Nanobody design against an RCK N-terminal domain-containing protein

The target is an RCK N-terminal domain-containing protein from Chloroflexota, or possibly one domain of it.

Target sequence: MRIWLIGADQAGTAALQQLRKNPDIEVVVSDAIEKPRAVEKRVIARVDYVESVTPANINQLARRVRPDIILIDRGALQRAFSRLSEGFAFAESIQNEIAAASDIPCITL

Starting nanobody: QVQLVESGGGLVQAGGSLRLSCAASGSISSKNIMGWYRQAPGKQRELVAAINGSGNKLYADSVKGRFTLSRDNAKNTVYLQMNSLKPEDTAVYYCNVEADGEYWGQGTQVTVSS

Co-folded model of the target and the binder:
Amino acid sequence: MRIWLIGADQAGTAALQQLRKNPDIEVVVSDAIEKPRAVEKRVIARVDYVESVTPANINQLARRVRPDIILIDRGALQRAFSRLSEGFAFAESIQNEIAAASDIPCITL
Amino acid sequence: QVQLVESGGGLVQAGGSLRLSCAASGSISSKNIMGWYRQAPGKQRELVAAINGSGNKLYADSVKGRFTLSRDNAKNTVYLQMNSLKPEDTAVYYCNVEADGEYWGQGTQVTVSS
């Protein structure tokens, strides 16, 4: 079973630590930045892909990753807009668009 | 590949208006997130306004109510209508598109004199 984790902020890092306890699960990790929380905390040495995942590219990227399920760390998307009073709502709208565009089942963390 | 062409910057008196345009070409659609950032001398680049594929918009708190972002999906062009301009709005304004990566325009200077 291959899981694609989009975003390795707080929730994504916690999910990654739990998922890797199962040897039947392979986790592919992406984040828009090189050193997200999972890298800073040395849970992983690096992400597998430094990519900004969008509604326009998620299915193209999924053809490369070939996941069975996608996990989206909404905190990683919120990070980009956290300094704006409406930033969380905008990030939620984008996350919903990504999930709606995806041909692969998405679960938001 | 995406190319971005910005226009509409210039010099204007405080209280005046400007309209910035950013035309996107290449591998792009109405689903792409587009927006405007600005950078004043000695400051970090900051988000001014962004629009997503659903038409939802985000504005920096400092420009809300004065700036209006719109998109012409047929032309893949975003417009930033800047009203009630202040000297604090003086910056280089950059268009941004999130596609298969991040793409940036060359920047257009906006100068607001008192």

Numbering is sequential along each chain and follows no antibody scheme. The site on the target includes helical residues F81, F90, S93, I94 and E97, along with loops around S52 to N57 and R83 to E86. All structures and outcomes here are computed predictions, untested by experiment. Each design alters the binder and is compared with the current lead, the best design so far.

Binder A50, in CDR2, rests against target F90. Does the A50G design still hold onto the target as well as before? No, it is predicted to hold on less well, and no reliable pose emerges. Glycine removes a methyl group and frees the backbone, and either effect could unsettle the fit.

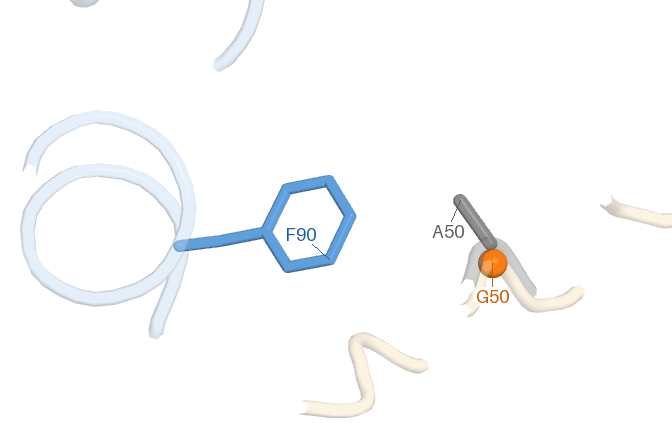
A50G beside target F90, with the old side chain gray, the new residue orange and the target blue. The close-ups each come from a single predicted structure, whose polar contacts are dashed; the discussion ignores those that don't recur across predictions.

Binder K31 grazes target P55 and A56, binder A99 makes a backbone hydrogen bond to target N57, and binder D100 brushes target E51 and N57. Does K31L/A99P/D100Y strengthen, weaken or preserve binding? It preserves it, by this prediction, and the starting design stays. L31 meets target P55 and Y100 meets target S52, but the backbone bond disappears with proline, so gains and losses may cancel.

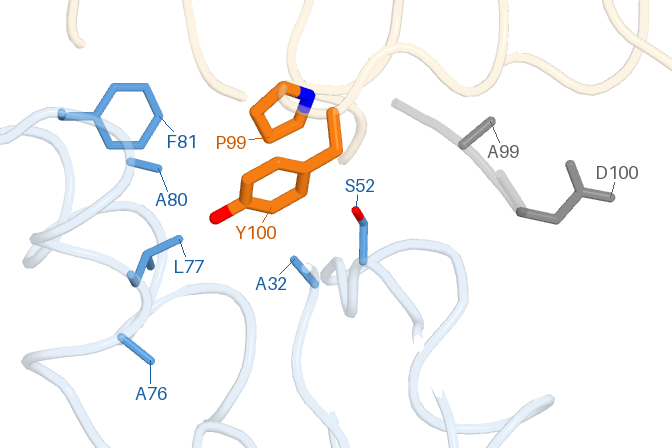
D100Y and A99P near target S52, A80 and F81, with the old binder laid onto the new pose.

Binder N52 touches target F90 and E97 and hydrogen-bonds to S93. Binder S54 hydrogen-bonds to target E97, while binder E102 has no steady partner. Could N52Y/S54T/E102Y cost the binder some of its grip? Yes, the predicted grip loosens greatly. With no dependable pose to inspect, the loss cannot be assigned to any one change.

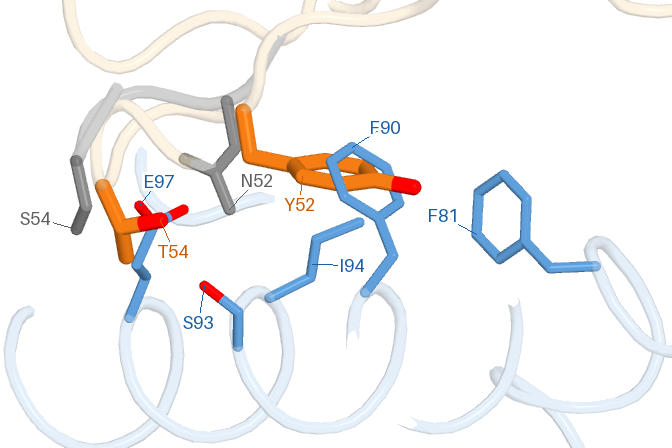
N52Y and S54T laid onto the earlier pose, near target F90, S93, I94 and E97.

Binder L58, in CDR2, lies against target F81, L84, E86, G87 and F90. Does L58A push affinity up or down? Up, in the prediction, and this becomes the current lead. A58 keeps target L84 and F90, binder Y59 gains a backbone-to-backbone hydrogen bond with target S85, and binder N52 reaches target I94. The smaller side chain probably lets the two backbones approach.

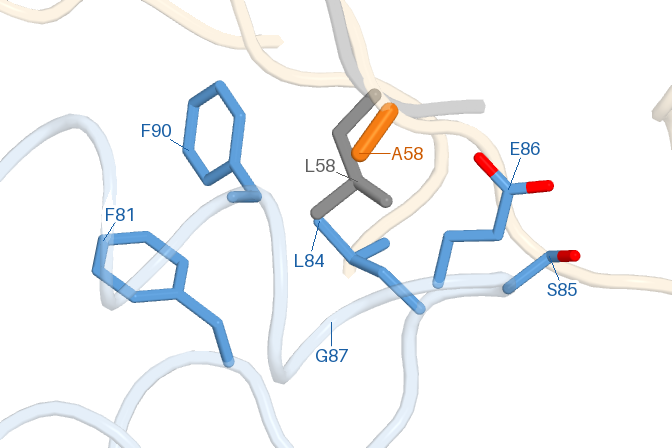
L58A among target F81, L84, S85, E86, G87 and F90.

Binder S54 hydrogen-bonds to target E97, and binder A58 sits on target L84 and F90. Does S54E/A58V sacrifice binding strength? Yes, predicted strength falls, and the binder cannot be placed with confidence. Glutamate may repel target E97, and branched valine may crowd the snug fit at position 58, but these effects are not separated.

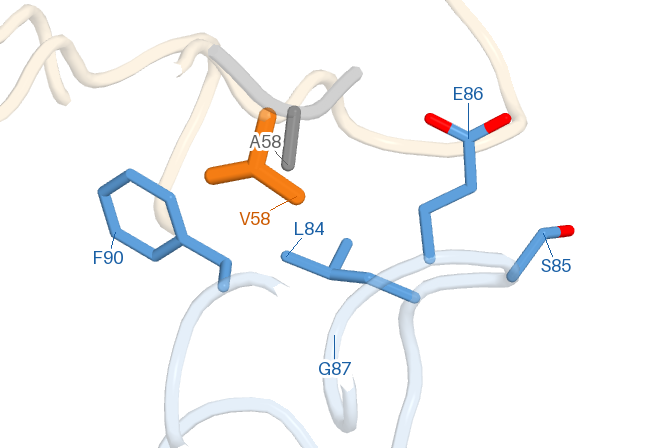
A58V beside target L84, S85 and F90.

Binder A50 still contacts target F90. If only designs that improve binding are worth making, does A50Y qualify? It does not: predicted binding drops sharply, leaving no trustworthy pose. Since glycine also fares worse, this position seems to suit a small side chain, with too little room for a ring.

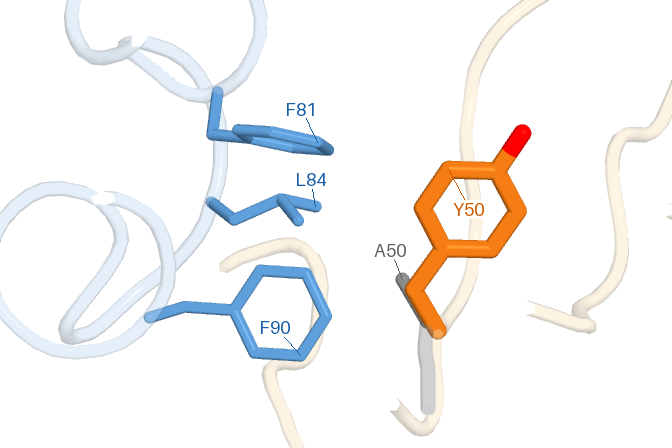
A50Y beside target F81, L84 and F90.

Binder N52 now touches target F90, I94 and E97 and hydrogen-bonds to S93 and E97. In CDR3, binder E98 skims target S52 and T54. Does N52Y/E98I hold on as well as the current lead? Yes, it is predicted to hold even better, and both changes are carried forward.

Y52 adds contact with target P55 and keeps a bond to E97, although binder S54 loses its bonds there. Binder I33 and A50 gain contact with target F81, while I98 stays peripheral. The ring plausibly covers more nonpolar surface, though removing the charge at 98 may also help. The earlier loss involving N52Y may therefore reflect its companion changes or the leucine then at 58.

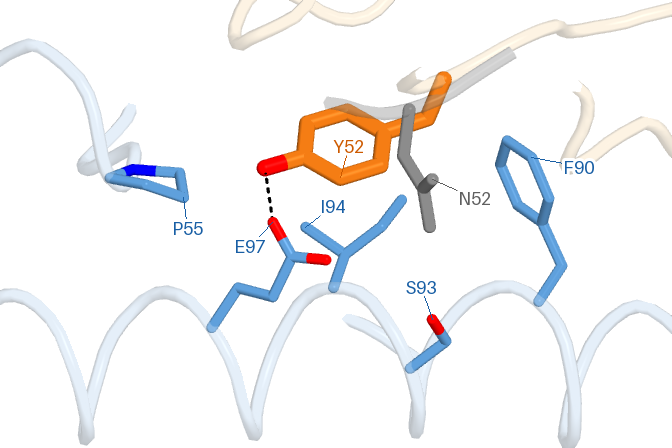
N52Y among target P55, F90, S93, I94 and E97.

Binder Y52 spans target P55, F90, I94 and E97, and binder D100 just reaches target N57. What is the best estimate for Y52Q/D100G: stronger, weaker or unchanged binding? Weaker, as computed. Q52 hydrogen-bonds to target S93 and E97 but misses P55, and binder A99 loses its bond to target N57. Both the missing ring and a more flexible CDR3 could contribute.

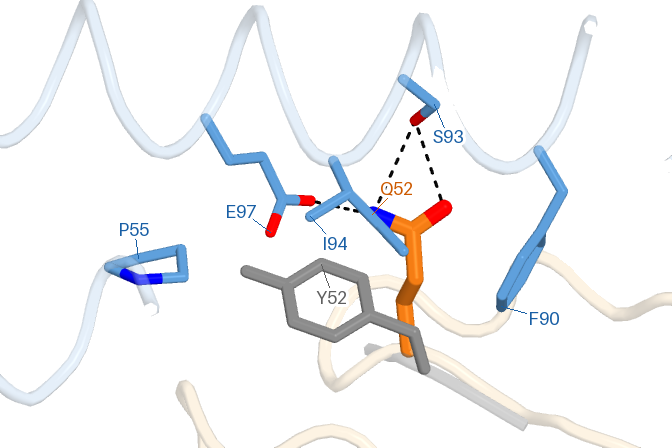
Y52Q with target P55, F90, S93, I94 and E97.

The backbone of binder A99, in CDR3, bonds to target N57. Could A99N loosen the grip? No, the modelled grip stays about as before, and the change is not kept. The backbone bonds to target T54 instead, which suggests that this loop has more than one comparable way to settle.

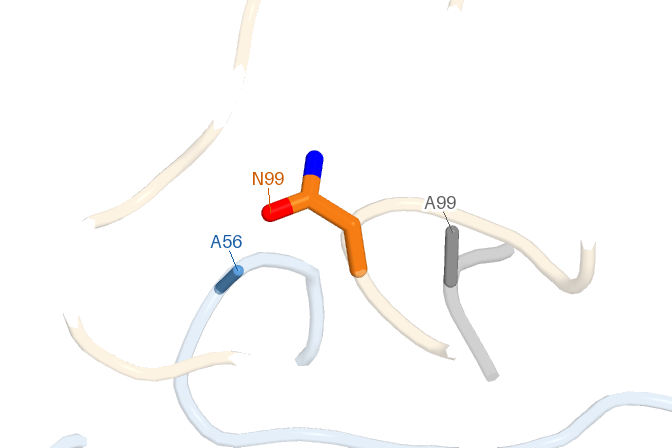
A99N near target A56.

Binder Y52 covers the patch from target P55 to E97, binder K57 lightly touches target F90, and binder G101 makes no lasting contact. Which way does Y52V/K57L/G101Y move affinity? Down, by a large predicted margin. V52 retains target F90 and I94 but loses P55 and E97, while L57 and Y101 add no contact of their own. Shortening residue 52 is a likely cause, though it is not isolated.

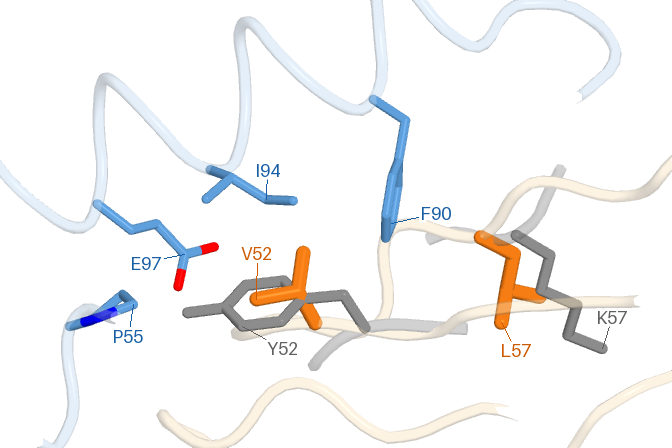
Y52V and K57L with target P55, F90, I94 and E97.

Binder N32, in CDR1, only brushes target A56. Does N32V give up binding strength? No, strength is predicted to be preserved, and the current lead stays. V32 has no steady target partner, consistent with a position at the rim that contributes little.

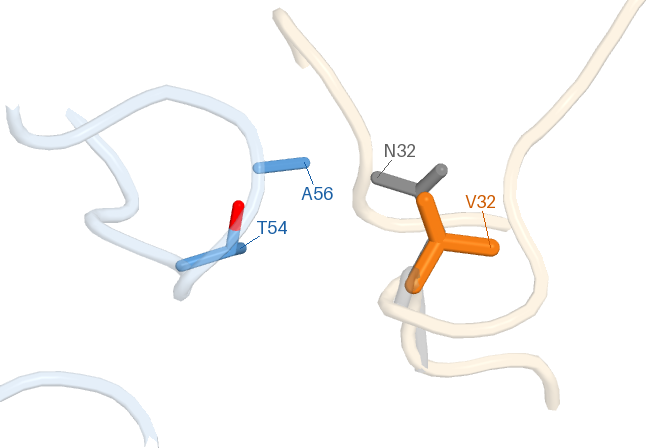
N32V near target T54 and A56.

Binder A50 nestles against target F81 and F90, binder A58 against target L84 and F90, and binder I98 skims target S52 and T54. Would A50V/A58V/I98S earn a place on a budget reserved for improvements? No, computed binding falls steeply, with no convincing pose. Two branched side chains may overfill the space around target F90, although a cost from serine cannot be excluded.

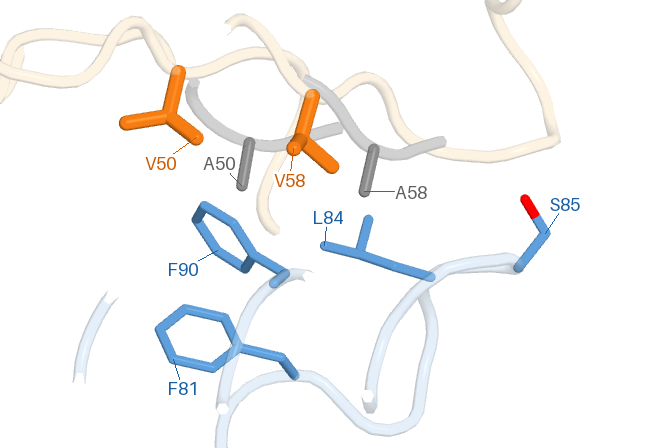
A58V and A50V beside target F81, L84, S85 and F90.

Binder Y52 combines broad nonpolar contact with a hydrogen bond to target E97. Does Y52K hold onto the target equally well? No, it is expected to hold less well. K52 forms a salt bridge with target E97 but leaves P55, and binder I33 and N56 lose contact with target F90. An added charge pair apparently cannot replace the packing around the ring.

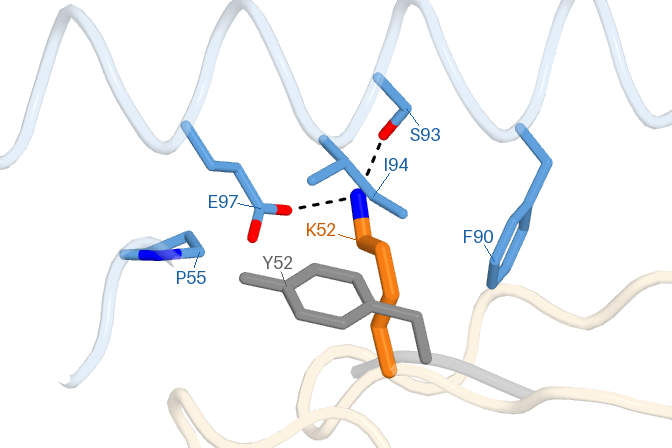
Y52K among target P55, F90, S93, I94 and E97.

Binder N32 grazes target A56, binder I98 grazes target S52 and T54, and binder Y59 pairs its backbone with that of target S85. Is binding strengthened, weakened or preserved by N32D/Y59S/I98L? Preserved, according to the prediction, and none of the changes is kept. D32 and L98 remain marginal, and S59 retains the bond, which presumably does not need the tyrosine ring.

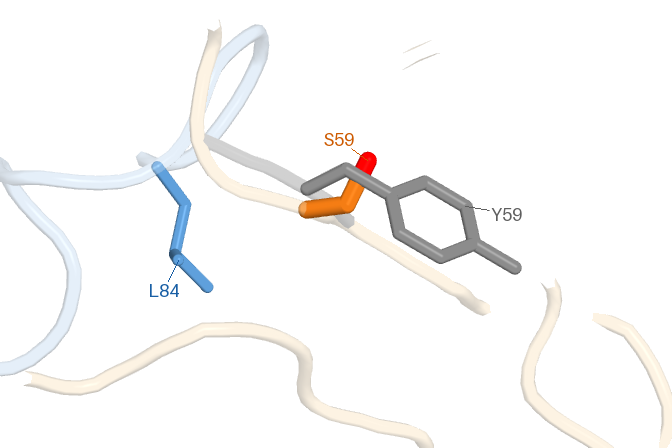
Y59S near target L84.

Binder A50 meets target F81 and F90, and binder Y52 reaches across to target P55. Could A50G/Y52N cost some grip? Yes, the predicted grip is far looser. G50 scarcely reaches target F90, N52 misses target P55, and binder I33 loses both target phenylalanines. Binder S54 regains its hydrogen bonds to target E97, but these seem a poor exchange for the nonpolar contacts.

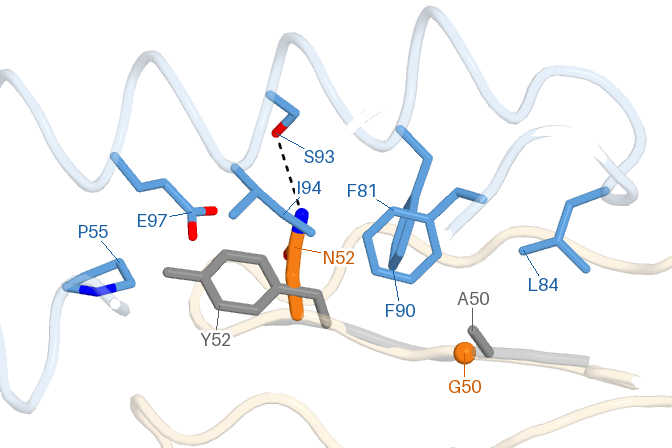
Y52N and A50G with target P55, F81, F90, I94 and E97.

Binder K57, in CDR2, has only a glancing contact with target F90, and binder G101 and E102, in CDR3, have no steady partners. Does K57T/G101K/E102Q send affinity up or down? Up, by a large predicted margin, making this the current lead.

The new residues themselves touch little: T57 grazes target F90, K101 grazes target S52, and Q102 stays free. However, binder D100 gains a backbone-to-backbone hydrogen bond with target S52 as binder A99 loses its bond to target N57, and binder K31 settles on target A56. CDR3 may sit better, and its less negative charge may suit target E51, but no single change can be credited.

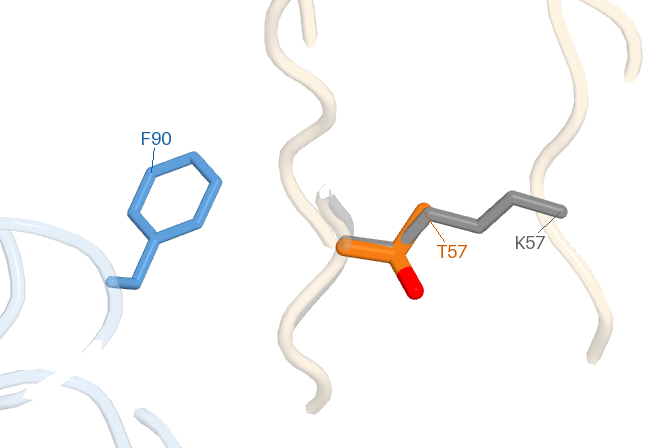
K57T beside target F90.

Binder K31 now lies along target P55 and A56 and forms a salt bridge with E97, while binder D100 bonds to the backbone of target S52. Does K31T/D100L sacrifice strength? Yes, a great deal of predicted strength is lost. T31 keeps only target A56, and L100 has no lasting contact. Either loss could matter, and leucine may disturb the backbone bond by reshaping the loop.

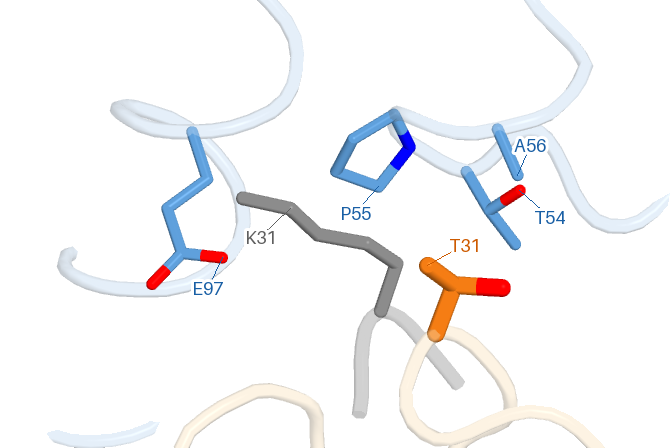
K31T near target T54, P55, A56 and E97.

Binder Y52 still touches target P55, F90, I94 and E97. If only stronger binding justifies the expense, does Y52R qualify? It does not, as predicted binding goes down. R52 makes a salt bridge with target E97 and bonds to the backbone of S93, but loses P55. As with lysine, a flexible, charged side chain seems to fit this patch less well than a ring.

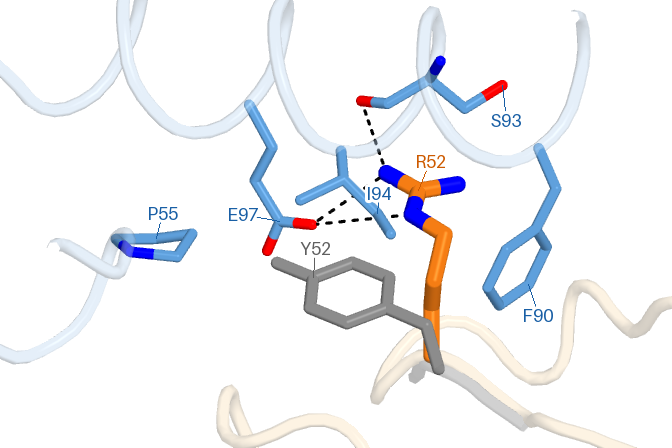
Y52R among target P55, F90, S93, I94 and E97.

The best design overall carries N52Y/K57T/L58A/E98I/G101K/E102Q. It is predicted to bind far better than the starting nanobody, and its interface is modelled with confidence.

Final sequence: QVQLVESGGGLVQAGGSLRLSCAASGSISSKNIMGWYRQAPGKQRELVAAIYGSGNTAYADSVKGRFTLSRDNAKNTVYLQMNSLKPEDTAVYYCNVIADKQYWGQGTQVTVSS

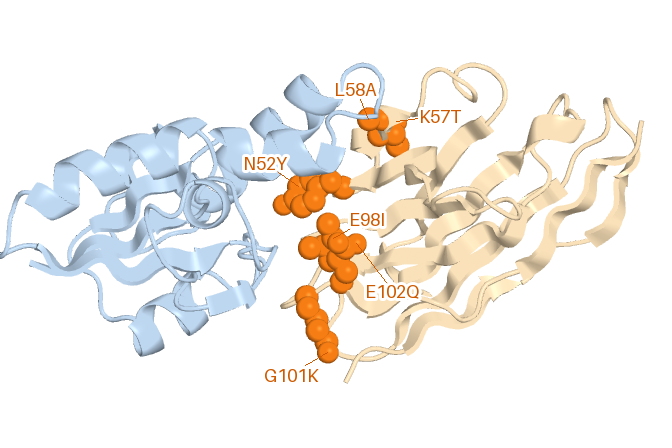
The whole final complex, with the target pale blue, the binder pale orange and the side chains that differ from the start as orange spheres.

The predictions favor a close nonpolar fit over target F81, L84, F90 and I94, supplied by binder I33, L47, A50, Y52 and A58. Alanine is preferred at 50 over glycine or tyrosine, and at 58 over leucine. With A58 and I98 in place, tyrosine is the favored residue at 52, where it reaches target P55 and hydrogen-bonds to E97.

Around that core, the favored design pairs binder K31 with target E97, binder N56 with target S93, and binder D61 and K64 with target S85. Backbone bonds join binder 59 to target S85 and binder 100 to target S52. Binder T57, K101 and Q102 are supported as a set, while positions 32, 59 and 99 appear tolerant of the changes tried. The predictions argue against adding bulk at 50 or 58, trading the ring at 52 for a salt bridge, or replacing K31 and D100 together.